# Mutating an antibody against an OB domain protein

The target is a transport-associated OB type 2 domain-containing protein from a marine sediment metagenome: MIKGKVAGFKGGCALVDSPIGIIACERKVGTPEGRKVTVCIRPESFEVLEGEEGRNLNTFKGKVESLLFVGESYEGEVSVGEARLIVRFNPAAILKESDEVKLYINPKRCHILLR

The starting binder is an antibody Fv: VH: QVQLQESGAELVRPGASVKLSCKASGYNFAQYFYNWVKQRPGQGLEWIGNILPLFDLTNYNQKFKDKATLTVDKSSNTAYIQLSSPTSEDSAVYYCTRRGYTLQYWGQGTTLTVSA VL: DIQLTQSPALMSASPGEKVTMTCSASSSIDDVYWYQQKPRSSPKPWIYLTSNLASGVPARFSGSGSGTSYSLTISSMEAEDAATYYCQQYFGAPTTFGGGTKLELK

In silico complex, binder last:
Amino acid sequence: MIKGKVAGFKGGCALVDSPIGIIACERKVGTPEGRKVTVCIRPESFEVLEGEEGRNLNTFKGKVESLLFVGESYEGEVSVGEARLIVRFNPAAILKESDEVKLYINPKRCHILLR
Amino acid sequence: QVQLQESGAELVRPGASVKLSCKASGYNFAQYFYNWVKQRPGQGLEWIGNILPLFDLTNYNQKFKDKATLTVDKSSNTAYIQLSSPTSEDSAVYYCTRRGYTLQYWGQGTTLTVSA
Amino acid sequence: DIQLTQSPALMSASPGEKVTMTCSASSSIDDVYWYQQKPRSSPKPWIYLTSNLASGVPARFSGSGSGTSYSLTISSMEAEDAATYYCQQYFGAPTTFGGGTKLELK
């Protein structure tokens, strides 16, 4: 859960100003500009991008702070901007603490709740 | 930590267009609004406008719509403000800031002097 | 546009005095941000989201308010607190600043 404020709208998305930067979220009718919101993103909704992919929408560099094996995957804490995110990683991903990671979040997986 | 490095002081003649820069360090340049703020000597702070590099989305204070043009260069993590047809009233310190939800980062300011 | 009016424009305080300055909005907003600025320096973030102190700000500072009325308080004035303080709203476009309160050491 990421606290934020609606800062505008573009391309069918609400632009949420948050501790990790602007998050583009699929717009729901009636989401007013200037309102405090919470953006809910499930740990499995983060995609790890490899290399110099050109995807720009909702792409965030972060640092892996911790990893925990949770049976069939890893859960990690990733620092991005002013926040720490819980991310579920594919067990085939070769990641270590202190690694840089590039995360993508589909705007359809960014759920806005009014606060 | 994020640092905003602004270009050096400028002295221009009236009417000579000028472009000031703000280079951001740190991650995720495209994901933040970069703001420009004007402060005339001995005066308060005026918001000029901002730009979100992700969409090249600009918002301007109505007062500055015909004076300022905001752009970015994502390859160099640099935001720009261009001032058209400067007059002595444009002599000021110009700050760039990165707005966030909780924290804001300020550049050191660029002094612009428009000779009479 | 949401106008912010700061009061007083100028005030003085002796060491140890309690200082309170205000920021009034022309329409309801959800939070203000406060900045401290000393001569020949850029503004420094001081209080964010109405009541949270920025890193390094002394505990004698506090912020409060809601709706159209906000304040910054110094529980006990110190010489280093002499500065100009600005409030800012980030609720509506355009973002706006108050005119500032200059606080002088008496």
């Amino acid at each position: 859960m990421i606290k934020g404020k609606v800062a505008g709208f573009k391309g069918g998305c609400a632009l949420v100003d948050s501790p990790i930067g602007i998050i583009a979220c699929e717009r729901k009718v009636g989401t007013p500009e200037g309102r405090k919101v919470t953006v809910c993103i499930r740990p499995e909704s983060f995609e790890v991008l490899e290399g110099e992919e050109g995807r720009n929408l909702n792409t965030f560099k972060g640092k892996v702070e911790s990893l925990l094996f949770v049976g069939e995957s890893y859960e990690g804490e990733v620092s991005v901007g002013e926040a720490r995110l819980i991310v579920r990683f594919n067990p085939a991903a070769i990641l270590k603490e202190s690694d840089e990671v590039k995360l993508y979040i589909n705007p359809k997986r960014c759920h806005i709740l009014l606060r | 930590q994020v640092q905003l490095q602004e270009s050096g002081a400028e002295l221009v003649r009236p009417g000579a267009s000028v472009k000031l820069s703000c280079k951001a360090s740190g991650y995720n340049f495209a994901q933040y609004f970069y703001n420009w703020v004007k402060q005339r000597p001995g005066q308060g702070l005026e918001w000029i406008g901002n730009i979100l590099p992700l969409f090249d989305l600009t918002n301007y204070n109505q007062k500055f719509k015909d004076k300022a043009t905001l752009t970015v260069d994502k390859s160099s993590n640099t935001a720009y403000i261009q001032l058209s047809s400067p007059t002595s009233e444009d002599s000021a310190v110009y700050y760039c800031t990165r707005r966030g939800y909780t924290l804001q980062y300020w550049g050191q300011g660029t002094t612009l002097t428009v000779s009479a | 546009d949401i106008q912010l009016t700061q009061s007083p424009a100028l005030m003085s305080a002796s060491p140890g005095e309690k200082v309170t300055m205000t920021c009034s909005a022309s329409s309801s907003i959800d939070d203000v941000y406060w900045y401290q600025q000393k001569p020949r320096s850029s503004p420094k973030p001081w209080i964010y989201l109405t009541s949270n102190l920025a890193s390094g700000v002394p505990a004698r500072f506090s912020g409060s308010g809601s709706g159209t009325s906000y304040s910054l308080t110094i529980s006990s004035m110190e010489a280093e607190d002499a500065a100009t303080y600005y409030c800012q709203q980030y609720f509506g476009a355009p973002t706006t600043f108050g005119g500032g309160t200059k606080l002088e050491l008496k």

The site spans strands and loops. Target K3 to K5 and D17 to I22 face the heavy chain's CDR loops, as do L15, N56 to K61, E82 and E100, while the light chain reaches K5, D17 and K36.

Binder residues are marked HC (heavy) or LC (light), and unmarked residues are the target's. Numbering is sequential along each chain. Nothing here is measured: structures and binding effects are all computational predictions.

## HC Q31->N + LC T95->A

Does this pair damage binding? It doesn't; predicted binding improves, and the mutant becomes the current lead.

The shorter amide at HC 31 keeps its backbone hydrogen bond with I22, while its other bond moves from the backbone of N56 to that of T59. LC 95 makes no lasting contact either way, and LC Y90 loses a bond to K5. Asparagine may fit better, but neither mutation is tested alone.

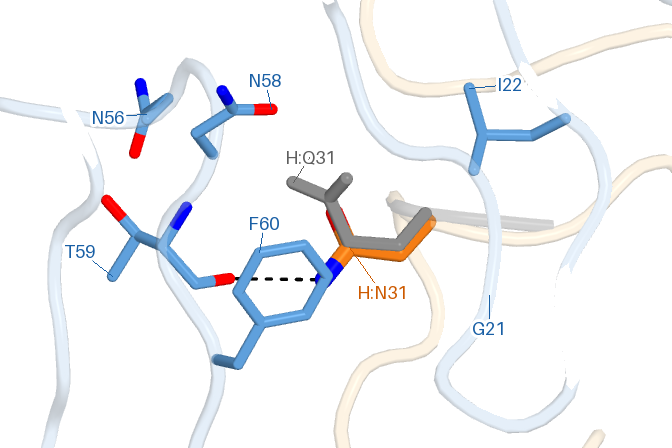
HC Q31->N near I22, N56, T59 and F60, with the old side chain gray, the new one orange and target residues blue. Throughout, dashed lines are the polar contacts of just the one model drawn; the text goes by what most predictions agree on, which may be fewer bonds.

## HC N28->M + HC L54->R + LC D31->F

Which way, if any, do these mutations move binding? Sharply downward, the prediction says.

No reliable pose emerges. In the current lead, HC N28 hydrogen-bonds to the K61 backbone, HC L54 rests against N56 and L57, and LC D31 forms a salt bridge with K36. Each replacement changes that chemistry, so any could be responsible.

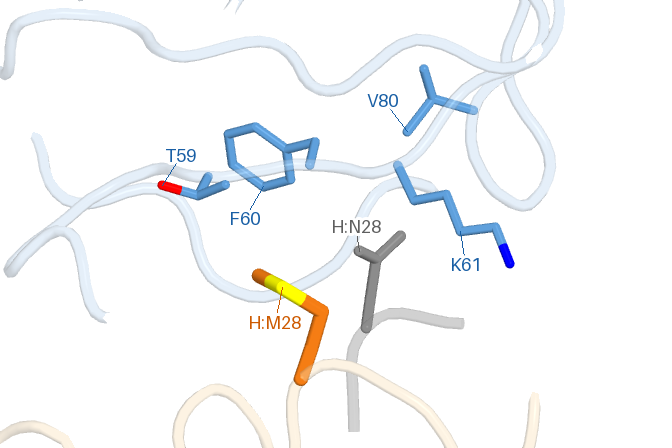
HC N28->M near F60 and K61.

## HC Y101->K

Does the binder attach better with lysine here? No, it is predicted to attach far less well.

The tyrosine, in CDR-H3, lies across K3 to K5 and D17 to P19 and hydrogen-bonds to R115. The mutant cannot be placed with confidence. Lysine lacks the ring's broad face and probably suffers among these positive neighbors.

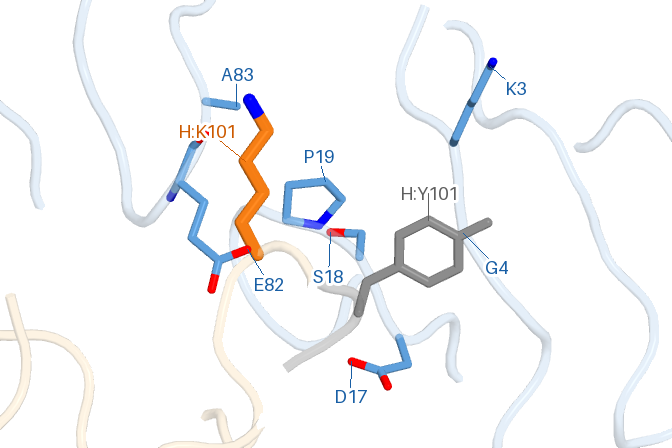
HC Y101->K laid onto the earlier pose, near K3, G4 and D17 to P19.

## HC L52->V + HC L54->I

Do these two swaps make binding go up? No, modelled binding is much worse.

Valine only grazes I22, where leucine sat snugly, and isoleucine keeps L57 but loses N56. HC F33 gains contact with A7. Both replacements are hydrophobic but branch close to the backbone, which suggests that reach and shape matter in this part of CDR-H2.

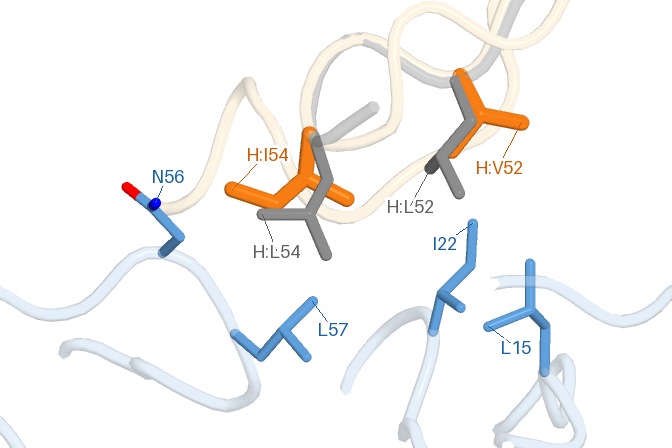
HC L52->V + HC L54->I near I22, N56 and L57.

## HC Y27->R + HC N28->S

Does the binder bind better with this CDR-H1 pair? No, worse in the prediction.

Arginine still touches K61 and replaces tyrosine's hydrogen bond to E100 with a salt bridge. Serine loses F60 and the bond to the K61 backbone. The new charge pair apparently cannot repay the lost fit.

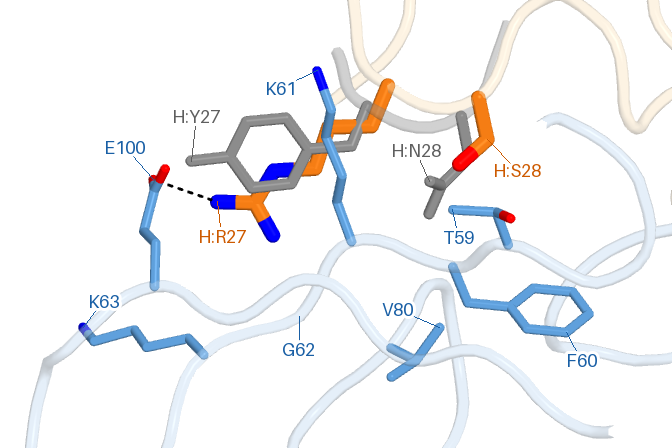
HC Y27->R + HC N28->S near F60, K61 and E100.

## HC G100->S

Will the target be held less tightly? No, more tightly by computation, and this mutant is the new lead.

Glycine merely brushed D17, whereas serine hydrogen-bonds to E82. Nearby, HC R98 gains a salt bridge with E82, HC Y101 a backbone bond with S18, and HC Y32 a bond to the I20 backbone. One small hydroxyl group seems to settle CDR-H3 against the target.

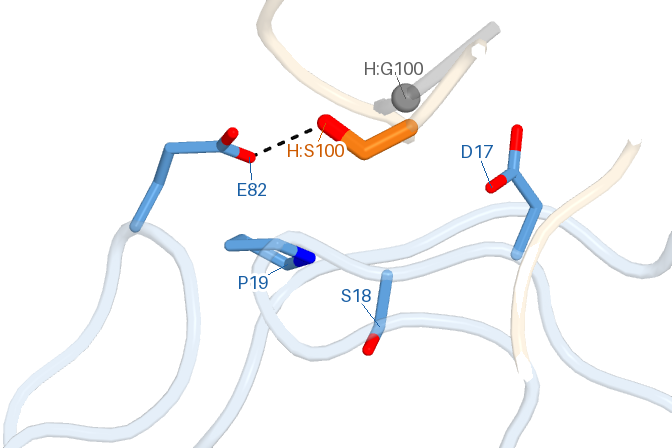
HC G100->S near D17, S18, P19 and E82.

## HC L103->G + HC Q104->E + LC Y90->R

Does this trio harm binding? It doesn't; computed binding improves, and all three are carried forward.

HC 103 gives up most of its contact with E82, and HC 104 has no stable partner before or after. LC 90 goes from skimming K5 and D17 to skimming only K5. These contacts don't explain the gain.

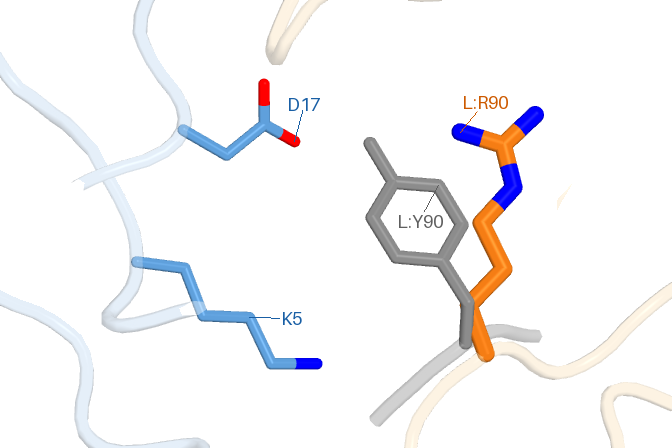
LC Y90->R near K5 and D17.

## HC Y27->W + HC F55->V + HC S100->K

In what direction does binding shift here? Steeply downward, as modelled.

Tryptophan keeps K61 but loses G62 and E100, and neighboring HC N28 lets go of F60 and K61. Valine gains a backbone bond to K10 but no longer reaches L15 or L57. Lysine forms a salt bridge with E82, yet the lost packing seems to outweigh it.

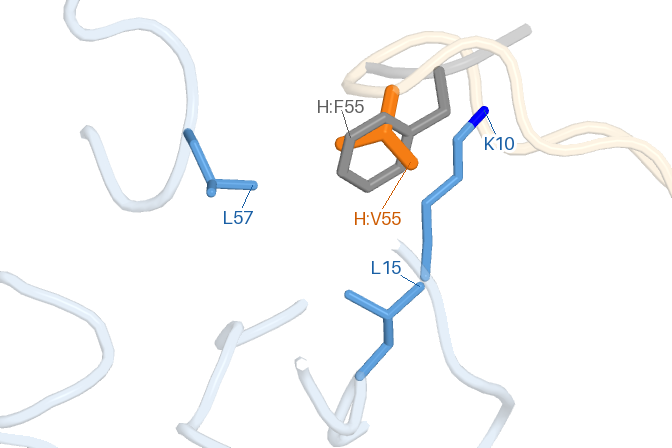
HC F55->V near K10, L15 and L57.

## HC L52->Y

Is attachment any better with a ring here? No, it is expected to be far weaker.

Tyrosine keeps I22 and adds L15, but over in CDR-H1, HC Y27 loses G62 and E100. The larger side chain may nudge the binder out of position, gaining locally at a cost elsewhere.

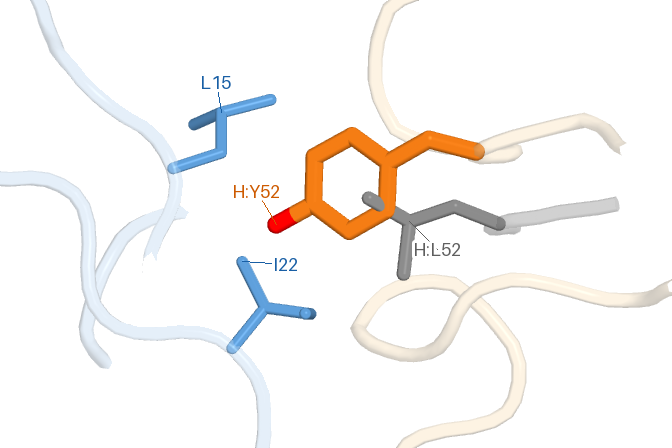
HC L52->Y near L15 and I22.

## HC Y101->D

Does aspartate strengthen binding? No, predicted binding falls a long way.

A negative charge might seem to suit K3, K5 and R115, but no dependable pose results. With both lysine and aspartate faring badly, the likelier need is tyrosine's broad surface and long reach.

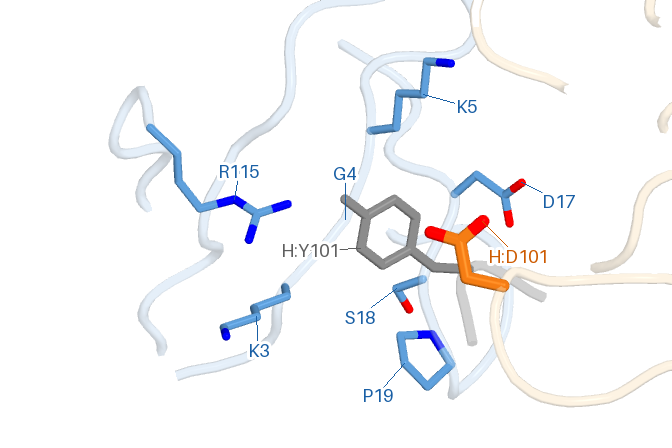
HC Y101->D near K3 to K5, D17 to P19 and R115.

## HC Y32->K + HC F55->L

Is the target bound better with these two? No, far worse in the model.

Lysine abandons tyrosine's seat on I20 and G21. Leucine keeps K10 and L15 but loses L57. The pose shifts, giving HC R99 a salt bridge with D17 while pulling HC Y27 off K61, G62 and E100. Both rings may help hold the orientation.

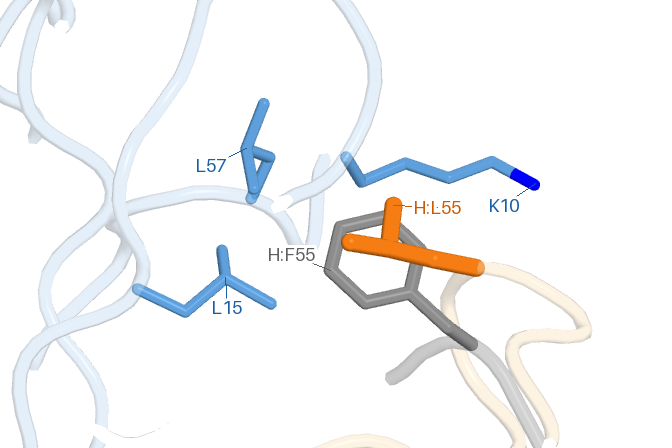
HC F55->L near K10, L15 and L57.

## HC Y32->R + HC R98->A + HC Y101->P

Will these mutations loosen the grip? Yes, greatly, according to the prediction.

The mutant finds no convincing pose. It removes the ring on I20 and G21, the salt bridge with E82 and the ring spanning K3 to K5 all at once, so the blame can't be divided.

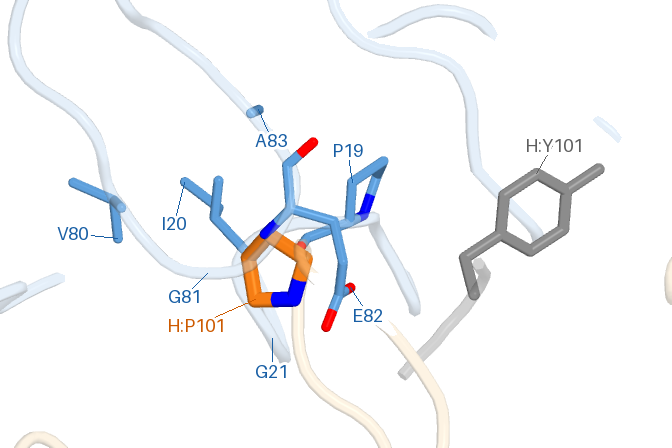
HC Y101->P laid onto the earlier pose, near P19 to G21 and E82.

## HC R98->Y

Does this mutation damage binding? It does; computed binding suffers badly.

Arginine pairs with E82, and with tyrosine the model cannot settle on a placement. Losing the charge probably matters, though earlier designs docked without that bridge, so the ring may also disturb the base of CDR-H3.

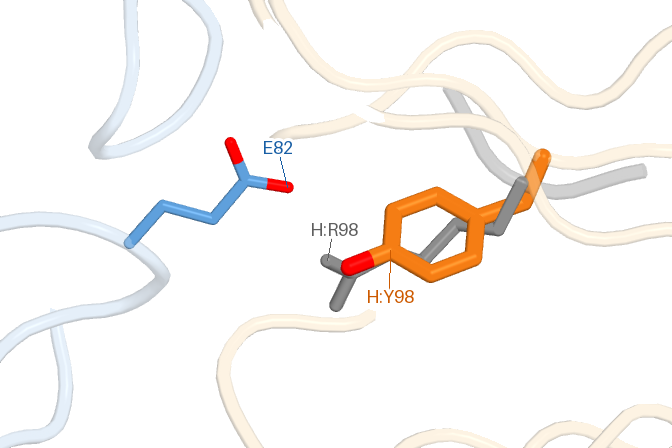
HC R98->Y near E82.

## HC Y101->H + LC D31->E

Where does this pair take binding? Far downward, by prediction.

Again there is no trustworthy pose. Glutamate retains the charge that pairs with K36, though on a longer arm. Histidine is smaller than tyrosine and lacks its hydroxyl. Earlier results make HC 101 the likelier cause, but it isn't isolated here.

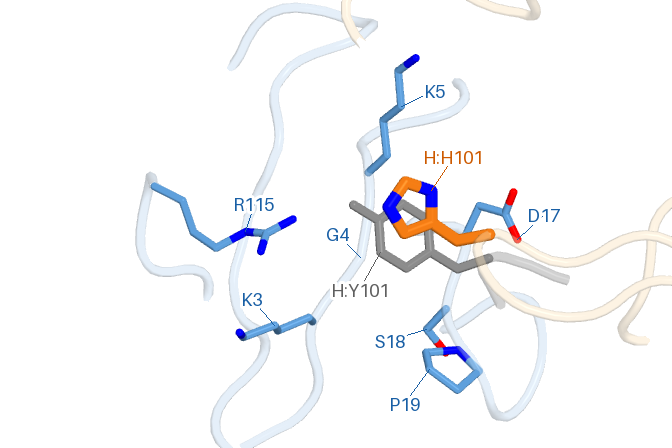
HC Y101->H near K3 to K5, D17 to P19 and R115.

## HC L54->A + LC F91->Y

Does the binder attach better than the current lead? No, it is modelled to attach less well.

Alanine loses N56 and L57, and LC 91 loses its faint touch on K5. LC D31 gains a salt bridge with K5 while HC R98 loses its own with E82. The missing leucine packing is a plausible cause.

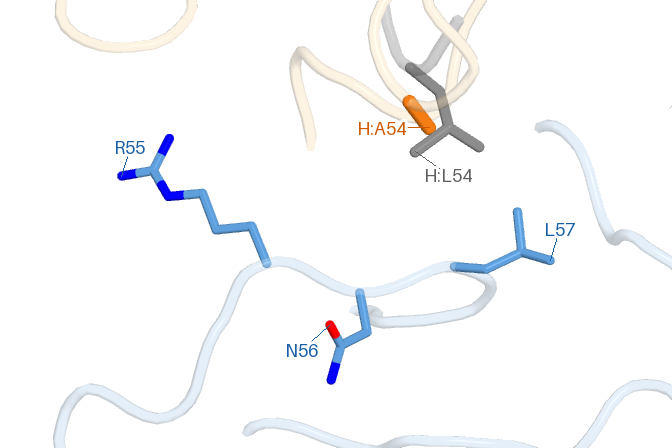
HC L54->A near N56 and L57.

## HC G103->N

Does asparagine raise binding? No, predicted binding stays about the same, and the current lead keeps glycine.

Asparagine rests against E82, which glycine hardly reaches, but HC T102 loses its hydrogen bond to that residue. The two effects may cancel.

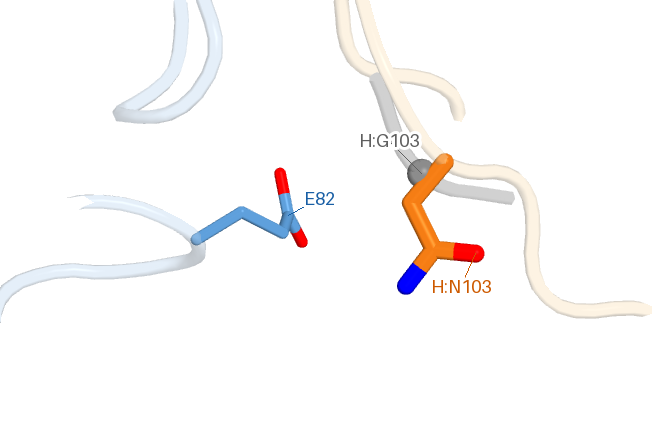
HC G103->N near E82.

## HC F55->L

Is binding better with this mutation on its own? No, it is computed to be much worse.

Leucine still touches K10, L15 and L57 and adds a backbone bond to K10. However, HC Y27 loses its packing against K61, G62 and E100. Phenylalanine's larger, flat ring may set the binder at an angle that lets CDR-H1 engage.

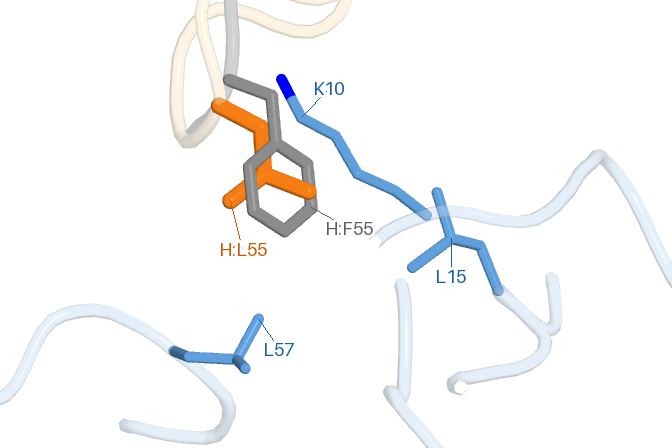
HC F55->L near K10, L15 and L57.

## HC T102->I + HC G103->L + LC F91->Y

Is the target bound less tightly after these changes? Yes, less tightly in the prediction.

Isoleucine keeps P19 but cannot make threonine's hydrogen bond to E82. Both new HC side chains now press on that glutamate, while LC 91 still only grazes K5. Surrounding a charge with hydrophobic groups is probably unfavorable.

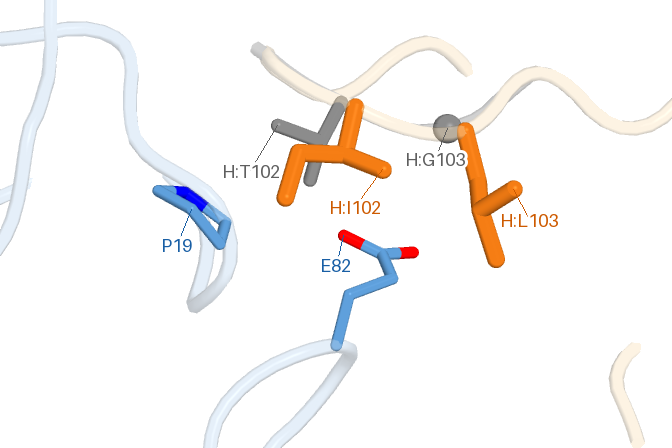
HC T102->I + HC G103->L near P19 and E82.

## The final design

The best design carries HC Q31->N + HC G100->S + HC L103->G + HC Q104->E + LC Y90->R + LC T95->A. It is predicted to bind far better than the start, with a confidently modelled interface.

Its sequence is: VH: QVQLQESGAELVRPGASVKLSCKASGYNFANYFYNWVKQRPGQGLEWIGNILPLFDLTNYNQKFKDKATLTVDKSSNTAYIQLSSPTSEDSAVYYCTRRSYTGEYWGQGTTLTVSA VL: DIQLTQSPALMSASPGEKVTMTCSASSSIDDVYWYQQKPRSSPKPWIYLTSNLASGVPARFSGSGSGTSYSLTISSMEAEDAATYYCQQRFGAPATFGGGTKLELK

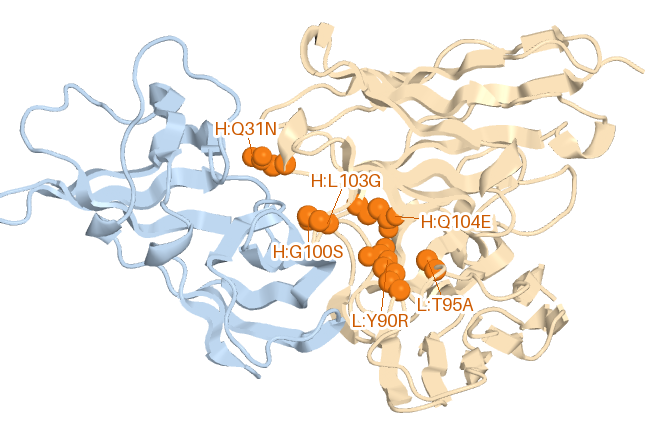
The final complex, with the target pale blue, the binder pale orange and mutated side chains as orange spheres.

## What this target wants

The predictions favor an interface carried by the heavy chain, with tyrosine at HC 101 covering K3 to K5 and D17 to P19. Around I22, L15 and L57 they favor closely matched hydrophobic shapes: leucine at HC 52 and phenylalanine at HC 55. E82 appears to want polar partners, supplied by HC R98, HC S100 and HC T102, while HC 103 accepts glycine or asparagine.

On evidence from combined mutations, the predictions also favor keeping HC Y27 on E100, HC N28 and HC N31 on the target's backbone, HC Y32 on I20, HC L54 on L57 and LC D31 beside K36.

They argue against replacing the interface's heavy-chain rings, enlarging HC 52, crowding E82 with hydrophobic groups, or trading good packing for a new salt bridge.